Q: The target is a winged helix-turn-helix domain-containing protein from Bacteroidota.

Target sequence: MKDEIGINAGLIWQHINLKGECSLKTLKKELKLNDAKTNLALGWLTREGKIGSFEKEGEQIYFLIF

Starting binder: SREVERLFRRLEAIARGSEDVELQFQRTLAQLVAALTPREKARMQEFLARGREERRAALRRAADEGDYDPLRRFLERIRKLYAELQ

Backbone model:
């Protein structure tokens, strides 16, 4: 479980790094991750202070904090 | 690039005064980094990582005390690094 969260967090980080910012919907679709796996990995990144987020038109948008 | 210059102008405007300065600055900075070439991005990410605590403190000074000078000074260093990479 921890190893999977970390792997998914790395994939999400790399994807956002390429795109600049991403919605939750786009991350799930592009990385083929379900809700649970995506949110656990986003929580991991948030806990580490590596991403921030804001709401736009009812969607959560994520960006990197360097 | 023209996109990067537009983003610097946005960062400079945020650093003159902004509601929710921490969110606006960090978000716009992420957009700027995303607009860089891979070489520029690597160098900038290293610089930003080394300056993380200074930047956090500068953002708190702006948000809590209305003192934007530290944030402007940090932003000037970012702009200088970008210019050196050209």
């Amino acid at each position: 479980m921890k190893d999977e969260i970390g792997i998914n967090a790395g994939l999400i980080w790399q994807h956002i790094n390429l795109k600049g910012e991403c919605s939750l919907k786009t991350l799930k679709k592009e990385l083929k991750l379900n809700d649970a796996k995506t949110n656990l990995a986003l929580g991991w990144l948030t806990r580490e202070g590596k991403i921030g987020s804001f709401e736009k038109e009812g969607e959560q948008i994520y960006f990197l904090i360097f | 690039s023209r996109e990067v210059e537009r983003l610097f102008r946005r960062l400079e405007a945020i650093a003159r005064g902004s509601e929710d300065v921490e969110l606006q600055f960090q978000r716009t900075l992420a957009q700027l980094v995303a607009a860089l070439t891979p070489r520029e991005k690597a160098r900038m990410q290293e610089f930003l990582a080394r300056g993380r605590e200074e930047r956090r403190a500068a953002l708190r000074r702006a948000a809590d005390e209305g003192d934007y000078d530290p944030l402007r000074r940090f932003l000037e260093r970012i702009r200088k690094l970008y210019a050196e990479l050209q």

A: Structures and outcomes here are computed rather than measured, with each effect on binding judged from how a structure prediction model rates the interface.

Q: What does R27V do? Arg27, on the binder's second helix, forms a salt bridge with the target's Glu21 and lies against its Phe54 and Phe63.

A: It is predicted to impair binding. Val27 still meets both aromatic rings but has nothing to offer Glu21, and losing that polar partnership is the likely cost. The starting design remains the running best.

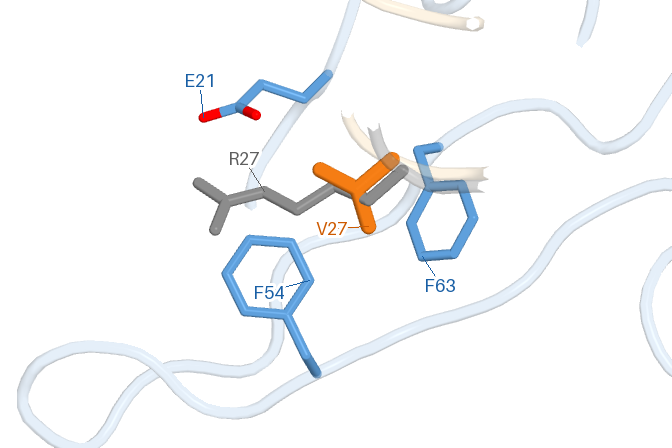
R27V is shown with the old side chain in gray, the new one in orange, and the target's Glu21, Phe54 and Phe63 in blue. Only one of the repeated predictions is pictured each time, with dashes for its possible hydrogen bonds; some don't hold up in repeat predictions, and the text doesn't count them.

Q: On the binder's third helix, Lys41 hydrogen-bonds to the backbone of the target's Asn17. What about K41Q?

A: Predicted affinity is essentially unchanged. Gln41 only grazes Asn17, so that bond seems dispensable when another polar residue takes the position. Lys41 stays.

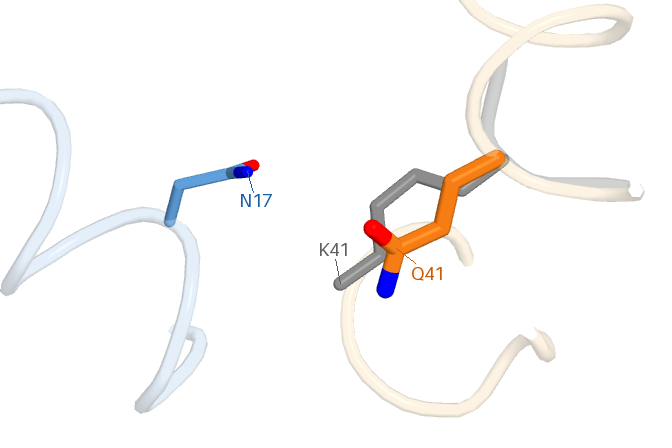
K41Q is shown beside the target's Asn17.

Q: Next is R27I+L48Y. Arg27 contacts the target's Glu21, Phe54 and Phe63, while Leu48, on the third helix, rests against its Phe66.

A: The modelled interaction gets much weaker, and the binder can no longer be placed reliably. Isoleucine cannot pair with Glu21 and tyrosine may crowd Phe66, but their effects cannot be separated. Neither is kept.

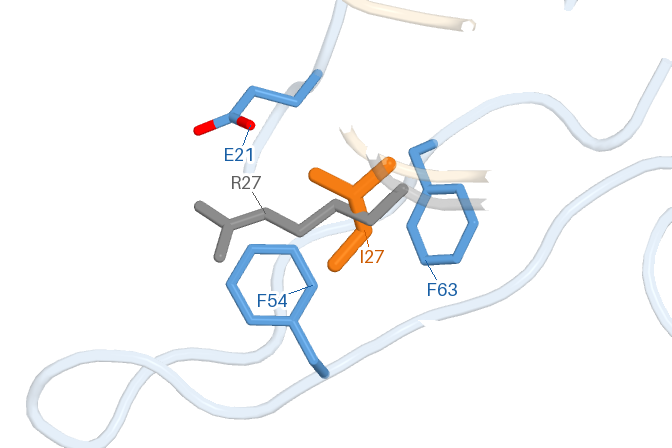
R27I is shown with the target's Glu21, Phe54 and Phe63.

Q: The binder's Arg52, also on the third helix, lies against the target's Phe66 and hydrogen-bonds to its backbone. How does R52F fare?

A: Predicted affinity decreases, so Arg52 stays. Phe52 still touches Phe66, but the hydrogen bond goes, as does the contact between the binder's Ala30 and the target's Phe63. A rigid, uncharged ring may suit this spot poorly and shift the binder.

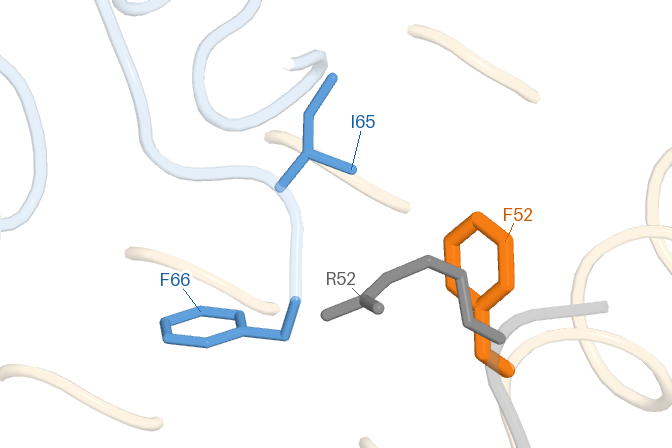
R52F is shown near the target's Ile65 and Phe66.

Q: And R52K, replacing that same arginine beside the target's Phe66?

A: The modelled interaction is about as strong as before, and the running best stands. Lys52 keeps the ring contact without the hydrogen bond, so losing that bond does not by itself explain the phenylalanine result. A flexible, positive side chain may matter more, plausibly because Phe66 ends the modelled target chain, where a negative carboxylate would sit.

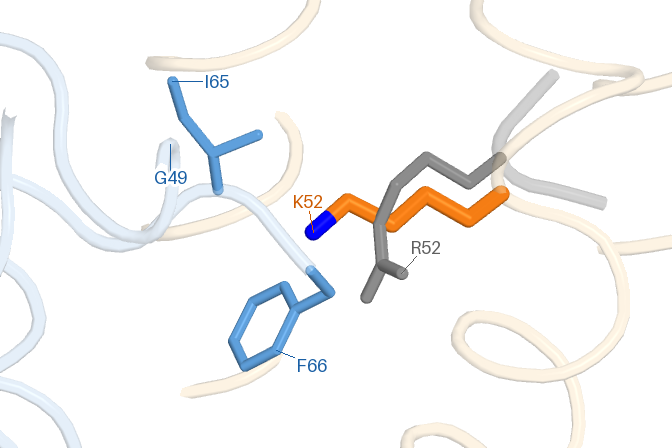
R52K is shown with the target's Gly49, Ile65 and Phe66.

Q: What happens with R27A+A34F? Arg27 spans the target's Glu21, Phe54 and Phe63, and Ala34, further along the second helix, just brushes its Gly20.

A: Predicted affinity falls sharply, and no dependable binding arrangement emerges. Alanine gives up most of arginine's reach, while phenylalanine may be too large beside the Gly20 loop. Either or both could be responsible, and the variant is set aside.

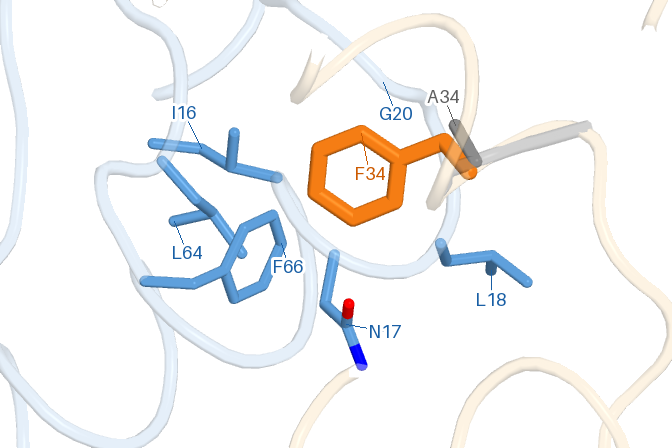
A34F, overlaid on the earlier design's pose, is shown with nearby target residues including Asn17, Gly20 and Phe66.

Q: How about R27H+Q45G? Besides Arg27, the partner of the target's Glu21, this replaces Gln45 on the third helix, which hydrogen-bonds to the target's Asn17 and touches its Phe66.

A: The pair is predicted to impair binding severely, leaving the binder's placement uncertain. Glycine removes a contacting side chain and tends to destabilize helices, though this variant alone cannot assign the blame. The starting design is still the running best.

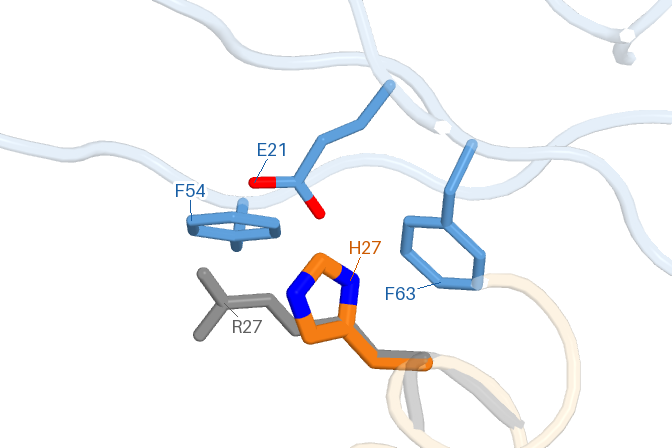
R27H, overlaid on the earlier design's pose, is shown with the target's Glu21, Phe54 and Phe63.

Q: What does R27H do alone, at that site among the target's Glu21, Phe54 and Phe63?

A: Predicted affinity increases, making this the new running best. His27 hydrogen-bonds to Glu21 and contacts both phenylalanines, although the binder's Gln31 loses its own bond to Glu21. A compact ring that is both polar and aromatic seems well matched to this mixed patch. The result also points to Q45G as the trouble in the previous pair.

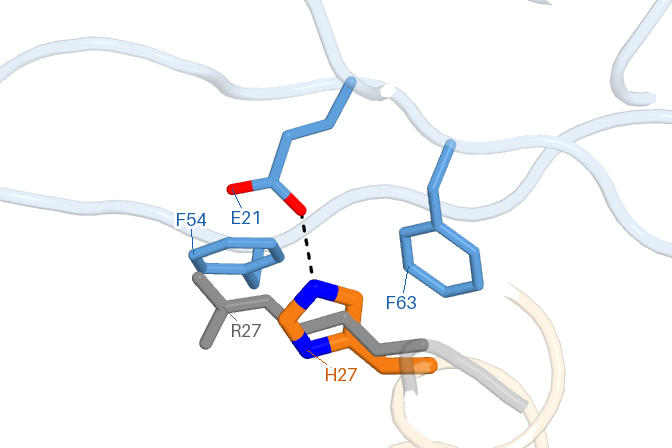
R27H is shown among the target's Glu21, Phe54 and Phe63.

Q: With His27 in place, the binder's Lys41 hydrogen-bonds to the target's Asn17. What does K41L do?

A: The modelled interaction gets weaker, and Lys41 is retained. Leu41 makes no consistent contact with the target. Since glutamine is tolerated in the starting design, the position probably favors a polar side chain without strictly needing a charge.

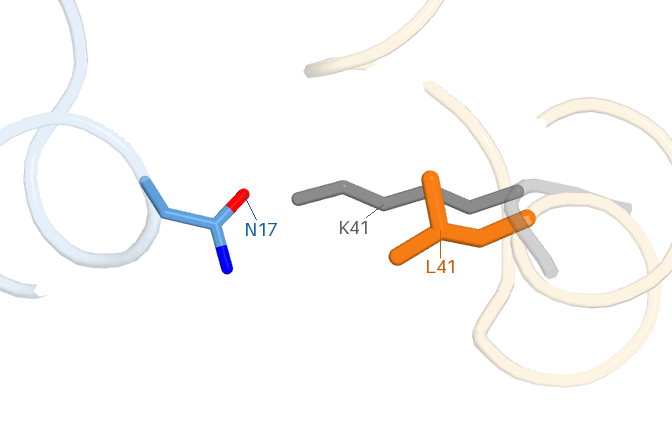
K41L is shown near the target's Asn17.

Q: Consider H27R+R43K. His27 bonds to the target's Glu21 and meets its two phenylalanines; Arg43, on the third helix, has no lasting contact with the target.

A: Predicted affinity is lower than for the running best, so both replacements are dropped. Arg27 restores the salt bridge and still meets the rings, but the binder's Gln26 loses touch with the target's Ile65. Lys43 stays clear of the target. Undoing the earlier histidine gain is the likeliest cause.

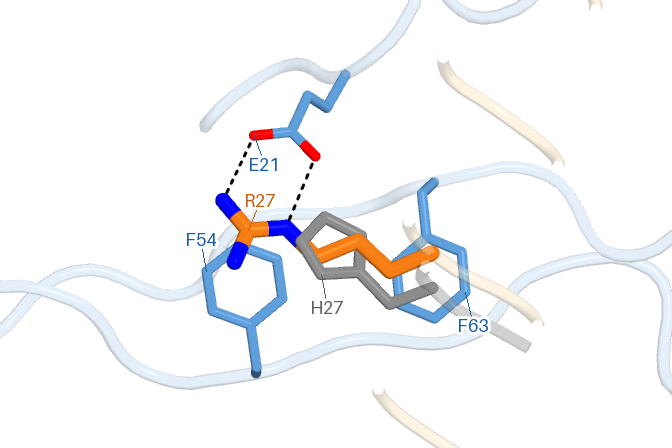
H27R is shown with the target's Glu21, Phe54 and Phe63.

Q: The binder's Leu48 sits against the target's Phe66. What comes of L48F?

A: It is predicted to impair binding, and leucine stays. Phe48 still reaches Phe66, but the binder's Arg52 loses its bond to that residue's backbone. The larger ring may disturb the fit around Phe66.

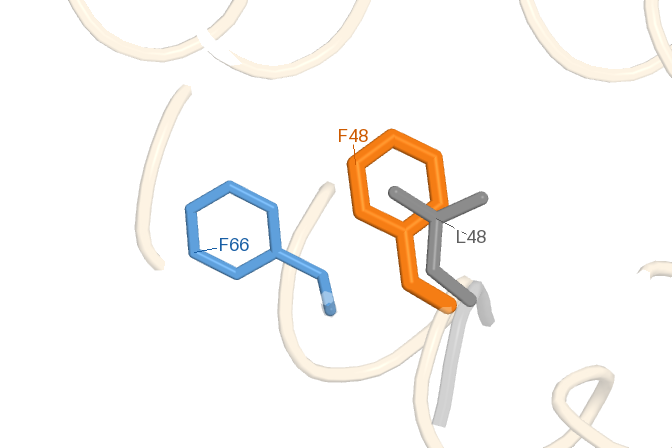
L48F is shown beside the target's Phe66.

Q: In the running best, the binder's Gln45 contacts only the target's Phe66. What about Q45M?

A: The modelled interaction gets stronger, and Met45 joins His27 in the running best. Methionine keeps the Phe66 contact and also reaches Trp13 on a target helix. Its flexible, nonpolar side chain probably fits these two aromatic surfaces better than an amide does.

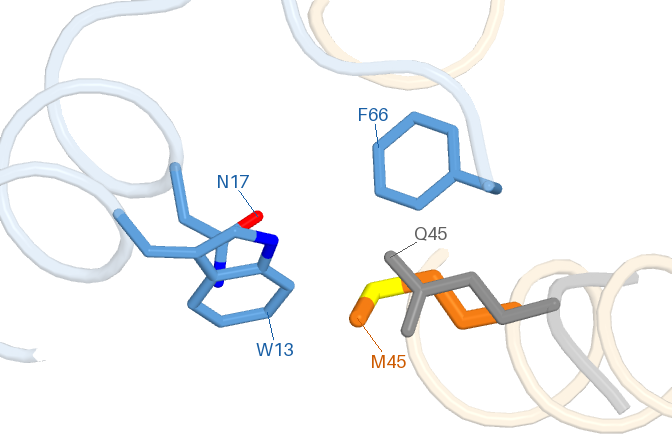
Q45M is shown with the target's Trp13, Asn17 and Phe66.

Q: What follows from H27F+L48M? His27 bonds to the target's Glu21 and touches its Phe54 and Phe63, and Leu48 lies against its Phe66.

A: Predicted affinity drops steeply, so neither is carried forward. Phe27 touches the same three residues but cannot hydrogen-bond to Glu21. Met48 keeps the Phe66 contact, and the binder's Arg52 gains one with that ring. Leaving the glutamate against a nonpolar ring may hurt, but the contacts do not explain so large a loss, and neither replacement is isolated.

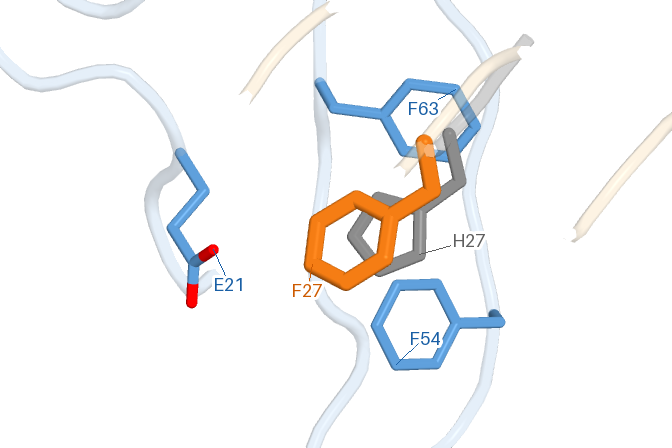
H27F is shown among the target's Glu21, Phe54 and Phe63.

Q: Leu23, early in the binder's second helix, now touches the target's Phe63. How does L23Q compare?

A: Predicted affinity hardly moves, and Leu23 stays. Gln23 holds on to Phe63 and adds a hydrogen bond to the backbone of the target's Ser53. The new bond may only repay the cost of drawing a polar group away from water.

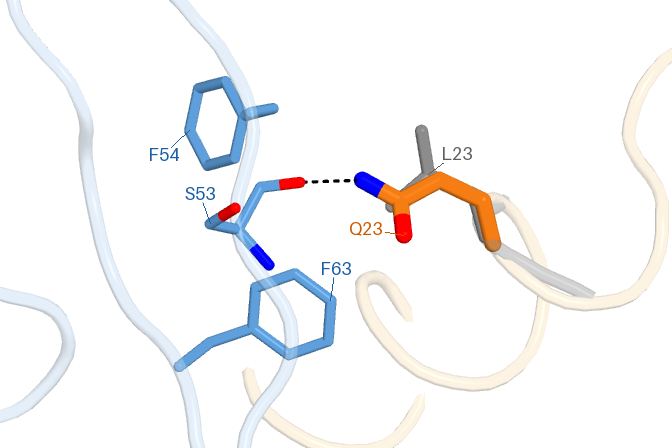
L23Q is shown with the target's Ser53, Phe54 and Phe63.

Q: What about Q31R+A34N, both on the second helix? Gln31 and Ala34 make only glancing contact with the target's Glu21 and Gly20, respectively.

A: Together they are predicted to improve binding, and both enter the running best. Arg31 forms a salt bridge with Glu21, which keeps His27 as a partner too. Asn34 settles against the target's Phe66, and the binder's Ala30 and Lys41 now reach that ring as well. Charge pairing and a snugger enclosure of Phe66 could each contribute, so the credit belongs to the pair.

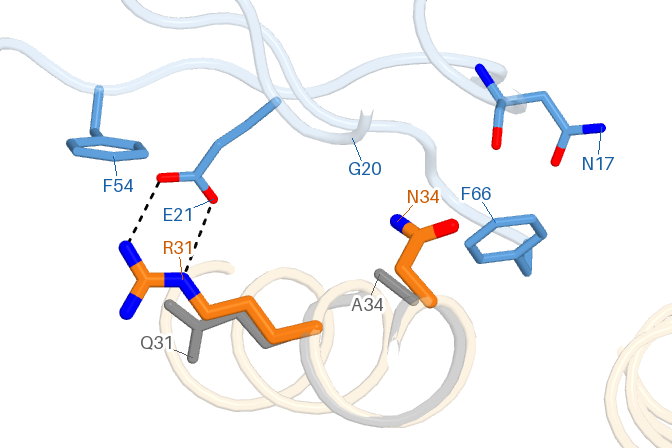
Q31R+A34N is shown with the target's Asn17, Gly20, Glu21, Phe54 and Phe66.

Q: Gln26, on the binder's second helix, lies against the target's Ile65. What does Q26V do?

A: Predicted affinity is far lower, and Gln26 is kept. Val26 contacts the target's Phe63 instead of Ile65. Valine may be too short to reach, and its branching near the backbone is unfavorable in a helix, though this small shift in contacts hardly accounts for the size of the effect.

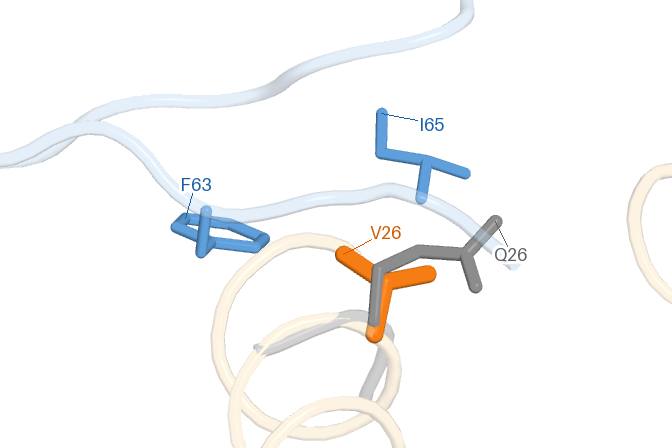
Q26V is shown with the target's Phe63 and Ile65.

Q: How does L23N+R31L fare? Leu23 touches the target's Phe63, and Arg31 forms the salt bridge with its Glu21.

A: The modelled interaction weakens, leaving the running best as it is. Asn23 bonds to the backbone of the target's Ser53 but leaves Phe63, and Leu31 only skims Glu21. The binder's Asn34 gains a bond to the target's Gly20 backbone. The two new bonds apparently cannot offset the lost ring contact and salt bridge, whose separate costs are unknown.

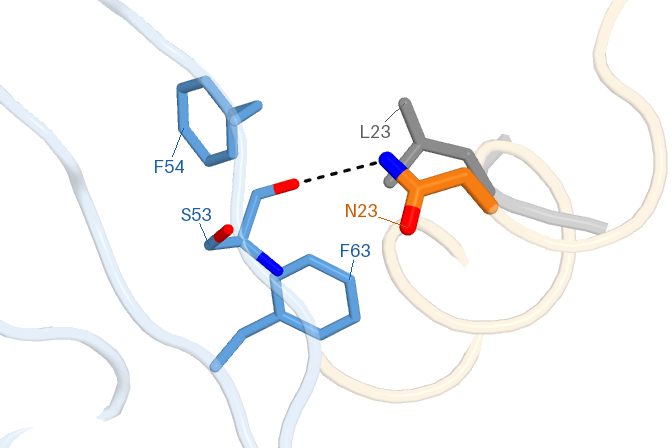
L23N is shown with the target's Ser53, Phe54 and Phe63.

Q: The binder's Met45 touches the target's Trp13 and Phe66. What happens with M45D?

A: Predicted affinity decreases greatly, so methionine stays. Asp45 loses Trp13 and scarcely reaches Phe66, while the binder's Lys41 and Arg52 lose their bonds to the backbones of the target's Asn17 and Phe66. A short, charged side chain probably leaves this aromatic patch uncovered and loosens the neighboring contacts.

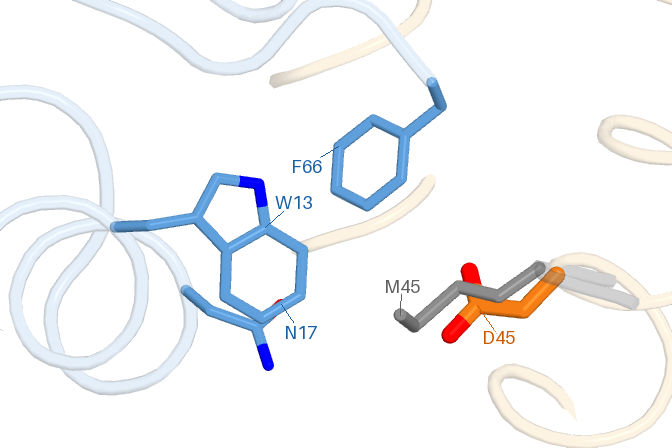
M45D is shown with the target's Trp13, Asn17 and Phe66.

Q: Which design comes out best overall?

A: The one carrying R27H+Q31R+A34N+Q45M. Its predicted affinity is far higher than the starting design's, and its interface is modelled with confidence.

Final binder: SREVERLFRRLEAIARGSEDVELQFQHTLARLVNALTPREKARMMEFLARGREERRAALRRAADEGDYDPLRRFLERIRKLYAELQ

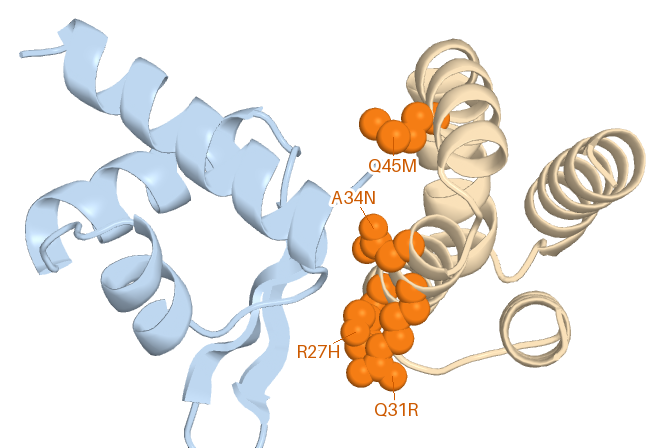
The whole final complex is shown with the target in pale blue, the binder in pale orange, and the side chains that differ from the start as orange spheres.

Q: What does this target want from a binder?

A: The predictions favor two helices that surround the target's Phe66 while serving the mixed patch of Glu21, Phe54 and Phe63. The binder's Ala30, Val33, Asn34, Lys41, Met45 and Leu48 enclose Phe66, and Arg52 and Arg55 bond to its backbone. Position 45 does best with a long, nonpolar side chain that also reaches the target's Trp13. Leucine is preferred at 48, and arginine or lysine at 52.

At binder position 27, the predictions favor histidine, which can bond to the glutamate while touching both rings. Arg31 gives that glutamate a charged partner, though its benefit appears only together with Asn34. Position 26 favors glutamine against the target's Ile65, position 41 a polar residue near its Asn17, and position 23 accepts leucine or glutamine against its Phe63.

The predictions argue against purely nonpolar side chains at 27 or 41, valine at 26, aspartate or probably glycine at 45, and phenylalanine at 48 or 52. An added hydrogen bond is no guarantee of higher predicted affinity, especially when it comes at the expense of existing contacts.